Biochemist: Our target is a DUF721 domain-containing protein from Bacteroidales, with this sequence: MKEGKTKQIDELVDQVLRNMGLEQKFKEHEVCMIWPEVVGQMIASRTKSVRVMDGKLFVSFTSAVVRNEIMMVKEGLIRALNEKVGKEVVKEMIIN

The starting design is a 76-residue minibinder: SKESLKEAATALGDSKSEKEAKDLIKKLPKYIKEVEKEIKKNKGDDKEEKKEKKKQARYLKSTMRFLKELLKEAAQ

Predicted structure:
Amino acid sequence: MKEGKTKQIDELVDQVLRNMGLEQKFKEHEVCMIWPEVVGQMIASRTKSVRVMDGKLFVSFTSAVVRNEIMMVKEGLIRALNEKVGKEVVKEMIIN
Amino acid sequence: SKESLKEAATALGDSKSEKEAKDLIKKLPKYIKEVEKEIKKNKGDDKEEKKEKKKQARYLKSTMRFLKELLKEAAQ
């Protein structure tokens, strides 16, 4: 009953999510939840909306300065988001 | 995102998927506790193993929160 049990738990959870067709939706939701951690509180407080759909991250901001700043670093943000969730969920960022 | 949750909640709408989600939510606290116990019990200085177990605990907690949110959306 060693560490193999905890690895089996991950596989069980993955399989249940997969069987319900929710694995992708879960990962998309997870990206939205970690957005404040990746961008920091100042940018998060100026984020109007965050949504992931079909590999596309849609973000909008209440500040043009923040929007322009994020445009300049968007490839790095995509990598940071994907690294934090542990999977390539976001392929493209659409900034409104 | 709320819209993404609503789409996923529609997929959860049958009683079989709802039951699977509820069953997993009931089991997840025990699994999380076991993983956290292993993190605390780890006497070794193996930082990579400890880091992996912390990621596992976070994954299980995120899954439980996601399923709870889905069930809440499906009930509306």

Where does it sit?

Structural biologist: Its three helices meet a largely helical site, where the target's nonpolar I9, V13, L17, L22 and F26 lie among polar residues such as T6, D10, K25 and H29. All the structures and binding effects we discuss are computed, and none is measured.

Biochemist: Each step mutates the working design, the best binder so far. What happens with Q56Y, Y59F, F66Q and E69D, all in helix 3?

Structural biologist: Q56 hydrogen-bonds to target T6 and D10, Y59 to target D14, and E69 to target H29, while F66 rests against target K25, F26 and H29. The mutant is predicted to bind much more weakly and is dropped. It has no reliable pose, so the cause is uncertain, though disturbing so many contacts is plausibly costly.

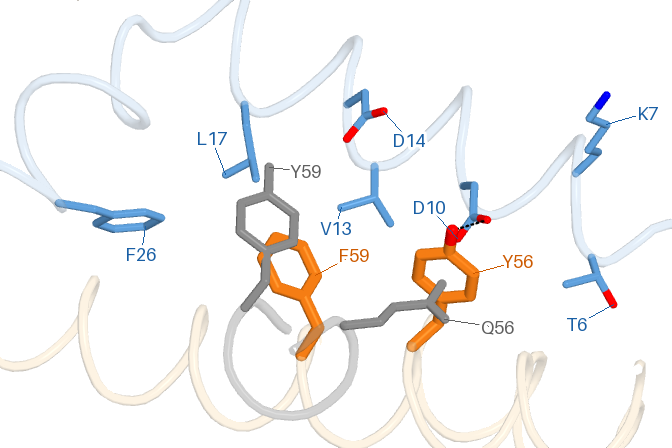
Binder Q56Y and Y59F near target T6, D10, D14 and F26, with old side chains gray, new ones orange and target residues blue. Throughout, dashed lines are the polar contacts of just the one model drawn; a bond that most other predictions lack is treated as absent in the text.

Biochemist: And F66H alone?

Structural biologist: This replaces the phenyl ring lying against target K25, F26 and H29. The design is predicted to bind more weakly. Its placement is uncertain, but the smaller, more polar histidine may cover that surface less well.

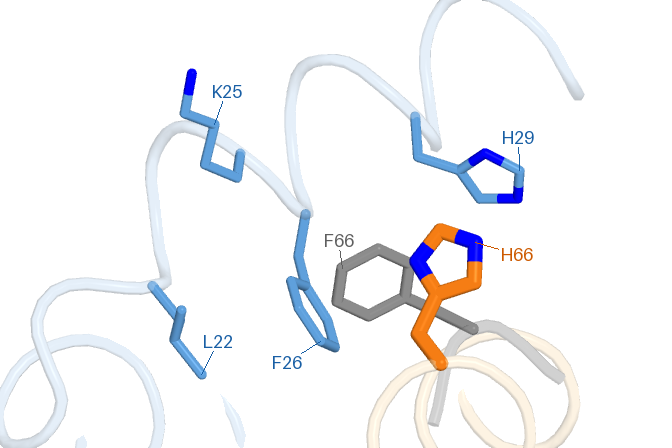
Binder F66H beside target K25, F26 and H29.

Biochemist: What about L28R, in helix 2?

Structural biologist: L28 only grazes target V13. With arginine, the binder is predicted to bind far more weakly. No dependable pose emerges; a charge may be hard to accommodate near nonpolar surface, or may upset the binder's fold.

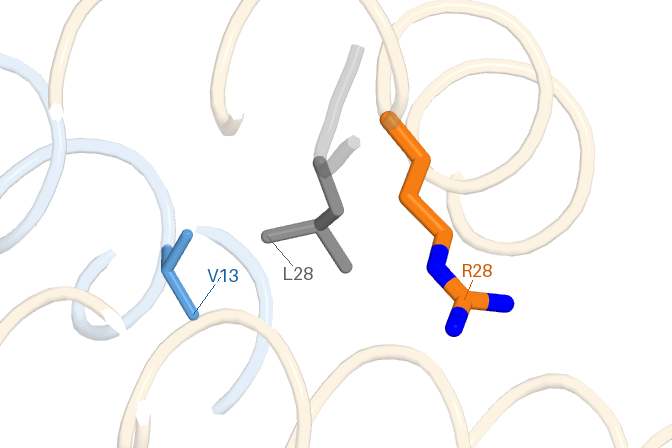
Binder L28R near target V13.

Biochemist: Next come A8W and E20F.

Structural biologist: A8, in helix 1, sits against target K25, and E20, in helix 2, brushes target M20. This variant is predicted to bind much more weakly. The large rings may not fit, but without a trustworthy pose neither can be singled out.

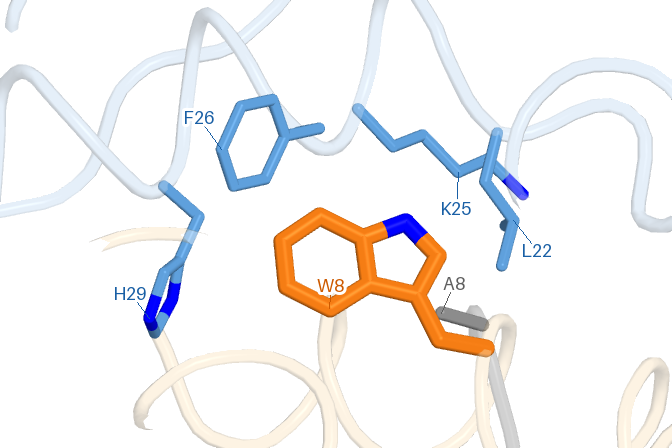
Binder A8W near target L22, K25, F26 and H29.

Biochemist: What does S62D do?

Structural biologist: S62, in helix 3, contacts target F26. Predicted binding is about the same, so serine stays. Aspartate touches target M33 instead, perhaps an even trade.

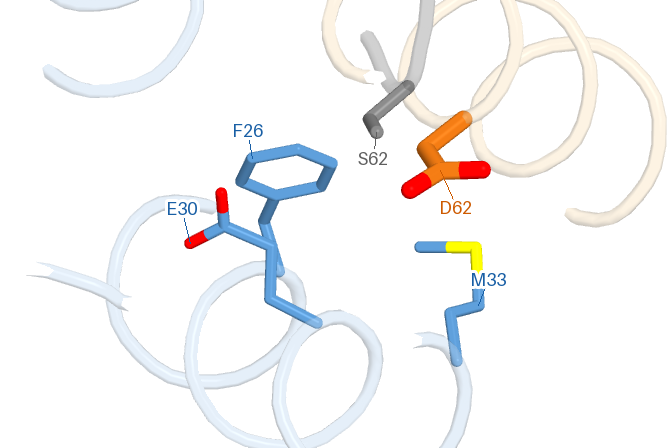
Binder S62D with target F26, E30 and M33.

Biochemist: And S4D, in helix 1?

Structural biologist: S4 hardly reaches target K25 and E28. Predicted binding is essentially unchanged, and the mutation is not kept. Aspartate forms a salt bridge with target R51, which may only repay the cost of stripping water from the charges.

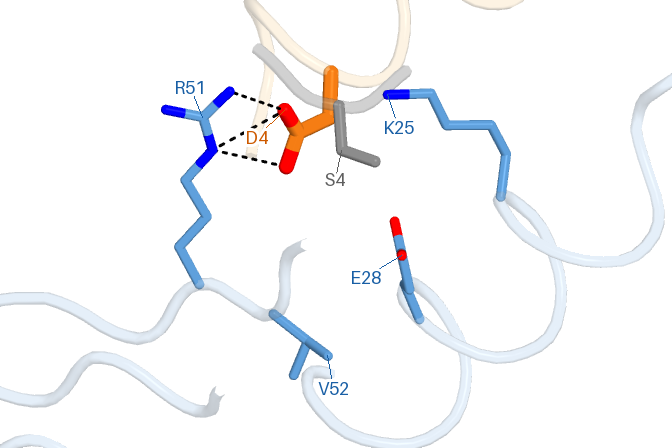
Binder S4D with target K25, E28 and R51.

Biochemist: How about L5I, S17A, L24T and S62R together?

Structural biologist: The original residues contact target H29, M20, V16 and F26, respectively. The combination is predicted to bind more weakly, so we still have the starting design. The complex is too uncertain to show which mutation is responsible.

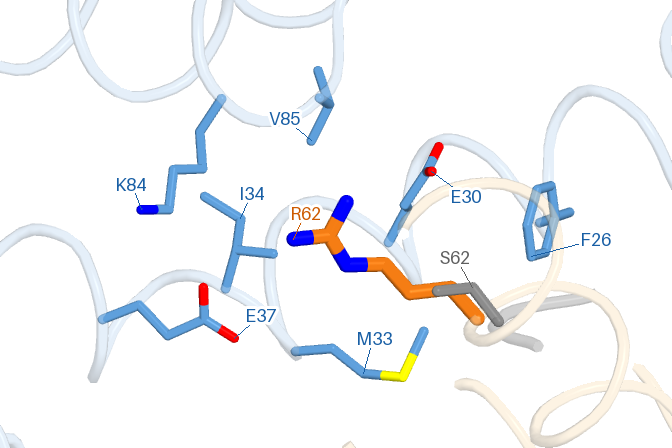
Binder S62R near target F26, E30, M33 and I34.

Biochemist: What happens with T63V?

Structural biologist: T63, in helix 3, nestles against target V13, L17 and F26. The mutant is predicted to bind more tightly and becomes the working design. Valine keeps those partners and a similar shape, but has a methyl in place of the hydroxyl, which probably avoids burying a polar group among nonpolar ones. Elsewhere, binder E38 gains a hydrogen bond to target T6, and binder E20 replaces S17 against target M20.

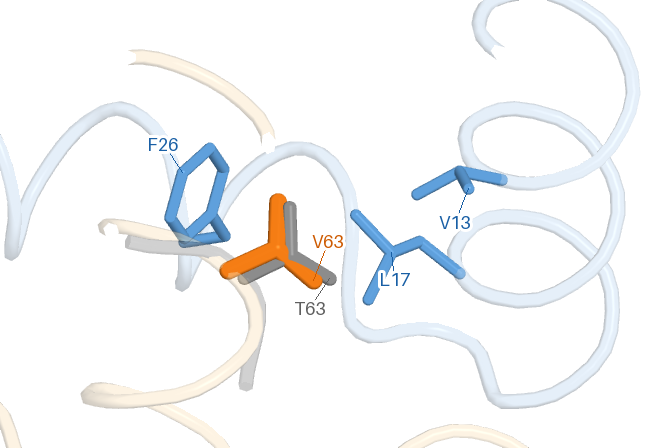
Binder T63V with target V13, L17 and F26.

Biochemist: Then S1R, Y31I, Q56V and E69Q?

Structural biologist: The terminal S1 skims target H29, C32 and V50. Y31, in helix 2, covers target I9 and L12, and Q56 and E69 make their original hydrogen bonds. The result is predicted to bind far more weakly. Valine cannot make the bonds to target T6 and D10, isoleucine loses target L12, glutamine scarcely reaches target H29, and arginine approaches the like-charged target R51. Any of these could contribute.

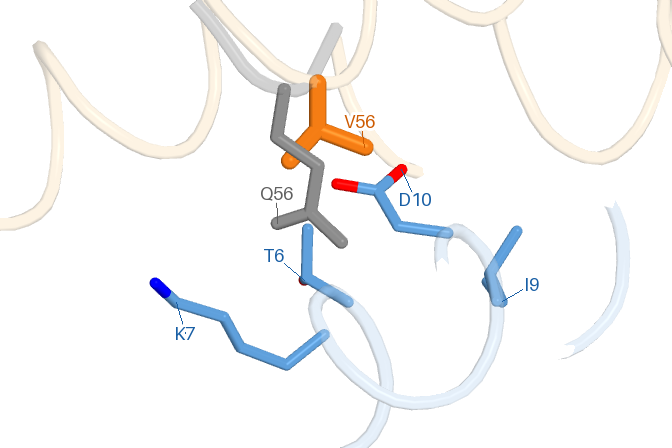
Binder Q56V beside target T6, I9 and D10.

Biochemist: What about A8S, E34D, E49L and S62R?

Structural biologist: A8 contacts target K25, E34 grazes target T6, E49 has no steady partner, and S62 touches target F26. This set is predicted to bind more tightly, and all four mutations are kept. R62 stretches along target F26, E30, M33 and I34, forming a salt bridge with E30. The other three gain no contacts, so arginine is the likeliest contributor, though no step isolates it and the earlier set containing it is predicted to bind more weakly.

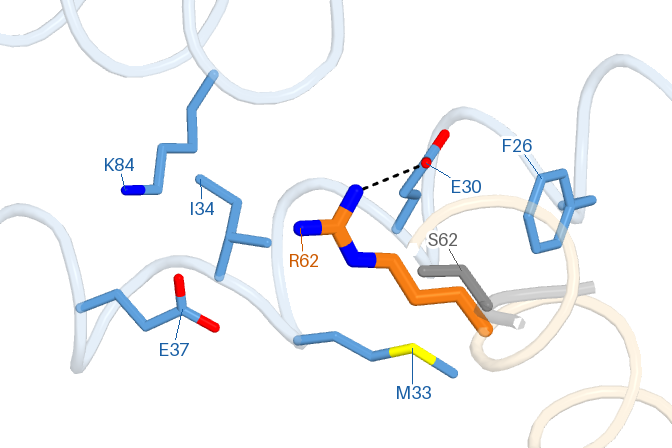
Binder S62R with target F26, E30, M33 and I34.

Biochemist: Next are E20K and Y31Q, in helix 2.

Structural biologist: E20 lies against target M20, and Y31 now against target I9 and V13. The pair is predicted to bind more weakly. Lysine only brushes target N19, and glutamine keeps just target I9. Binder Y59, L60 and V63 each lose a contact too, which may outweigh small gains elsewhere.

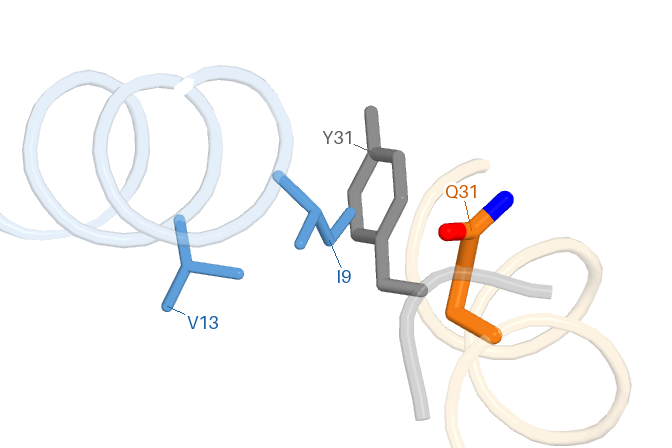
Binder Y31Q beside target I9 and V13.

Biochemist: And S1F, E20M, Q56S and R62I?

Structural biologist: S1 lightly touches the area around target H29, E20 contacts target M20, Q56 bonds to target T6 and D10, and R62 pairs with target E30. This design is predicted to bind much more weakly. Isoleucine gives up the salt bridge, and serine bonds only to target D10. Phenylalanine meets target H29 and methionine meets target V16, apparently without making up the difference.

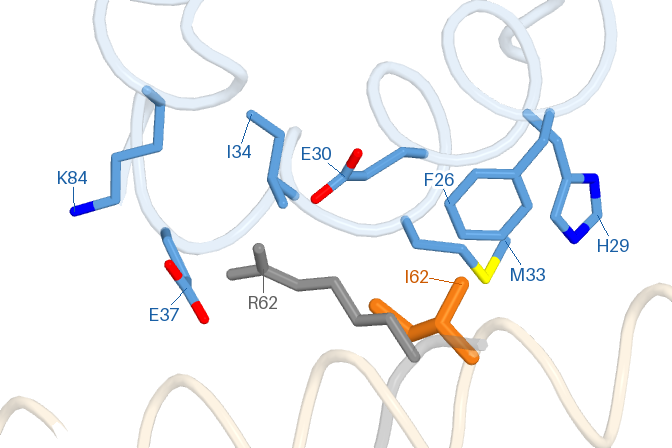
Binder R62I near target F26, E30 and M33.

Biochemist: What do Q56F and L70A do?

Structural biologist: Q56 has those same hydrogen bonds, and L70, further along helix 3, contacts target L22. With both replaced, the binder is predicted to bind more weakly. Phenylalanine lies on target T6, I9 and D10, but its ring cannot supply the hydrogen bonds, and alanine has no lasting contact. Either loss might matter.

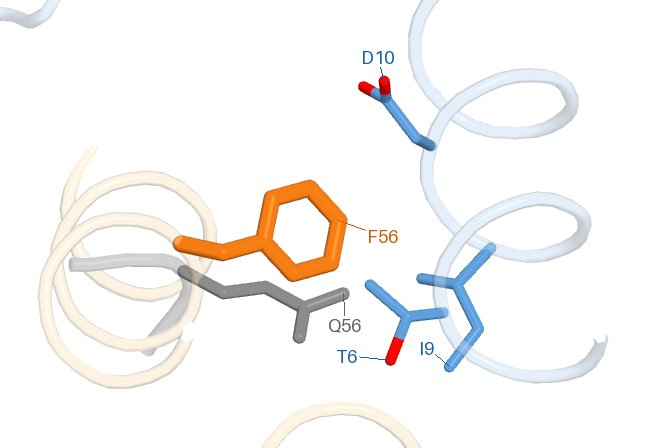
Binder Q56F with target T6, I9 and D10.

Biochemist: How about S4I and L70V?

Structural biologist: S4 has no steady partner here, and L70 touches target L22. The variant is predicted to bind more tightly, so both mutations join the working design. Isoleucine settles against target K25, E28 and H29, whose side chains offer carbon surface despite their polar groups. Valine makes no stable contact, suggesting that isoleucine contributes more. However, binder K55 and R58 also pick up target E83, so the credit is uncertain.

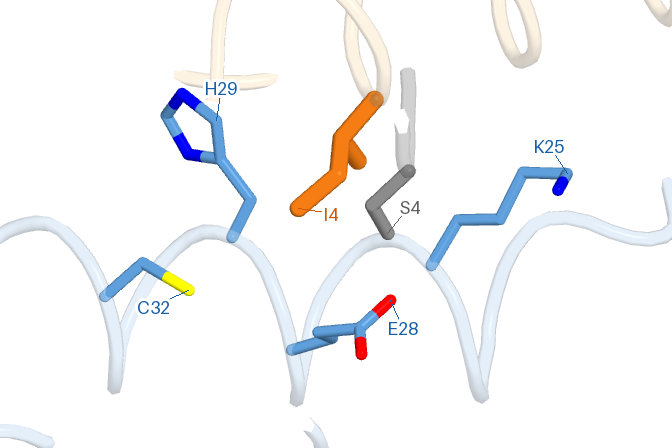
Binder S4I with target K25, E28 and H29.

Biochemist: Then I4F and L12V, in helix 1?

Structural biologist: I4 has the contacts just described, and binder L12 skims target M20 and L22. The pair is predicted to bind far more weakly. Valine contacts target L22, but phenylalanine loses target E28, and binder L5 and E7 lose their packing against target H29 and K25. The bulkier ring may displace the helix, though valine could also be involved.

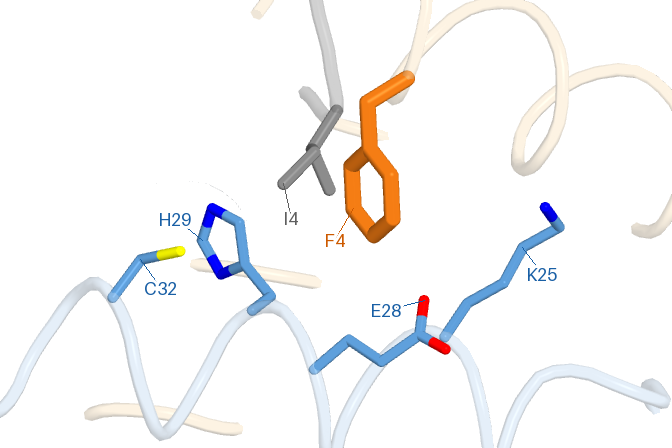
Binder I4F beside target K25, E28 and H29.

Biochemist: What about Y31L, V35I, D46E and R58K?

Structural biologist: Y31 covers target I9, L12 and V13, V35 touches target T6, and the loop residue D46 has no regular partner. R58 holds target E83 through a salt bridge and a bond to its backbone. The mutant is predicted to bind more weakly. Lysine keeps the backbone bond and touches target K84 and V85, but loses the salt bridge. The other three make no steady contact, so lost helix 2 packing probably adds to the cost.

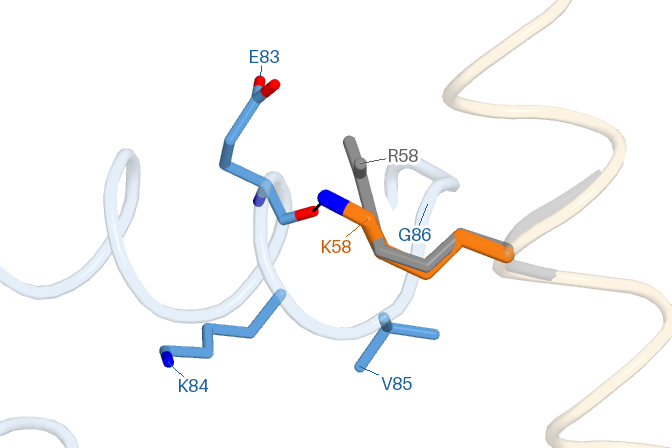
Binder R58K near target E83, K84 and V85.

Biochemist: And A11G, L28M, D34E and E38D?

Structural biologist: A11 grazes target M20 and L22, L28 target V13, and D34 target T6, while E38 hydrogen-bonds to that threonine. Together, the mutations give a design predicted to bind more weakly. Methionine packs against target V13 and glutamate pairs with target K5, but the shorter D38 loses the hydrogen bond. Glycine makes no steady contact and may also loosen helix 1.

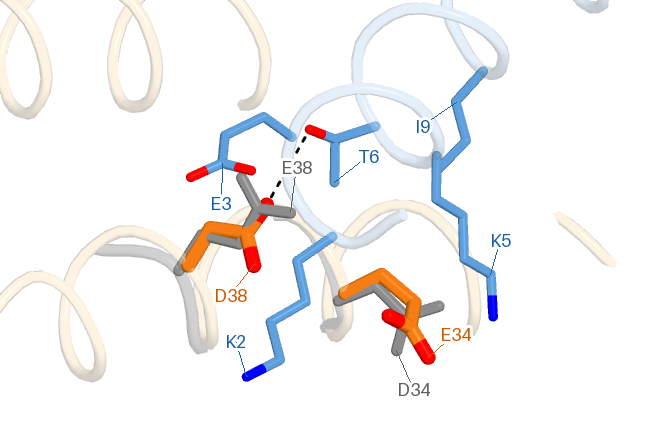
Binder E38D and D34E near target K2, K5 and T6.

Biochemist: What happens with R58N and L67F, in helix 3?

Structural biologist: R58 holds target E83, and L67 just reaches target L17, M20 and L22. This variant is predicted to bind more weakly. Phenylalanine packs against those three nonpolar residues, but asparagine has no steady partner, and binder K55 loses its packing on target E83. Those losses may outweigh the ring's contacts.

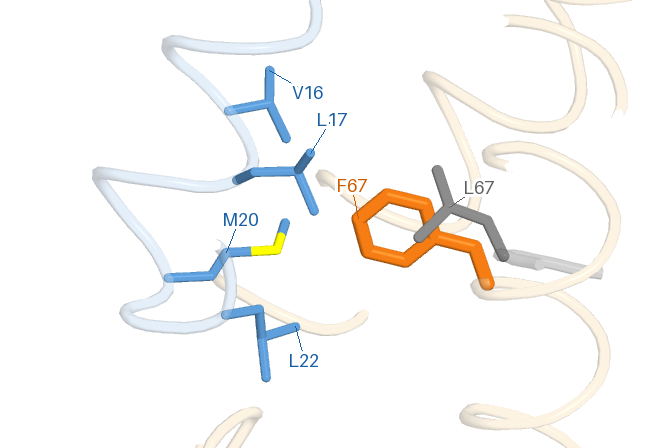
Binder L67F with target L17, M20 and L22.

Biochemist: Which design comes out best overall?

Structural biologist: The one carrying S4I, A8S, E34D, E49L, S62R, T63V and L70V. It is predicted to bind much more tightly than the start, with a confidently modelled interface. Its sequence is: SKEILKESATALGDSKSEKEAKDLIKKLPKYIKDVEKEIKKNKGDDKELKKEKKKQARYLKRVMRFLKEVLKEAAQ

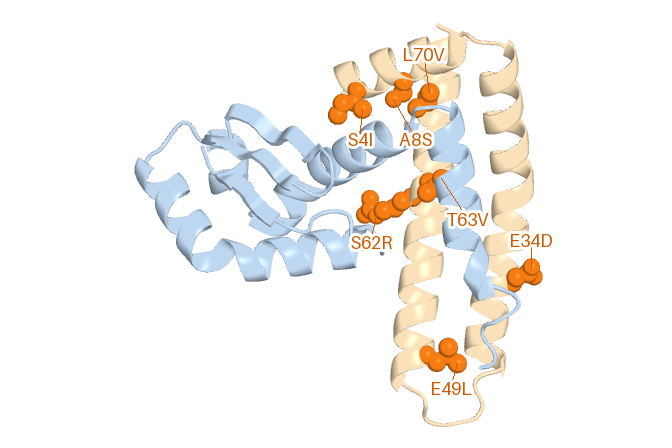
The final complex, with the target pale blue, the binder pale orange and side chains that differ from the start as orange spheres.

Biochemist: So what does this target want from a binder?

Structural biologist: The predictions favor a nonpolar center, with binder V63 against target V13, L17 and F26, and binder F66 against target L22, F26 and H29. Single mutations support both choices. Binder Y31, Y59 and L60 extend that packing.

Around the center, the evidence comes mostly from combined mutations and is less certain. The predictions favor a branched nonpolar residue at binder position 4, and polar side chains long enough to reach their partners: binder Q56 to target T6 and D10, binder E38 to target T6, and arginines at binder positions 58 and 62 to target E83 and E30.

They disfavor arginine at binder position 28, more polar replacements for F66, and combinations that remove Q56's hydrogen bonds or Y31's ring, or put large rings at binder positions 4 or 8. An extra contact does not by itself mean tighter predicted binding, especially when established ones are lost.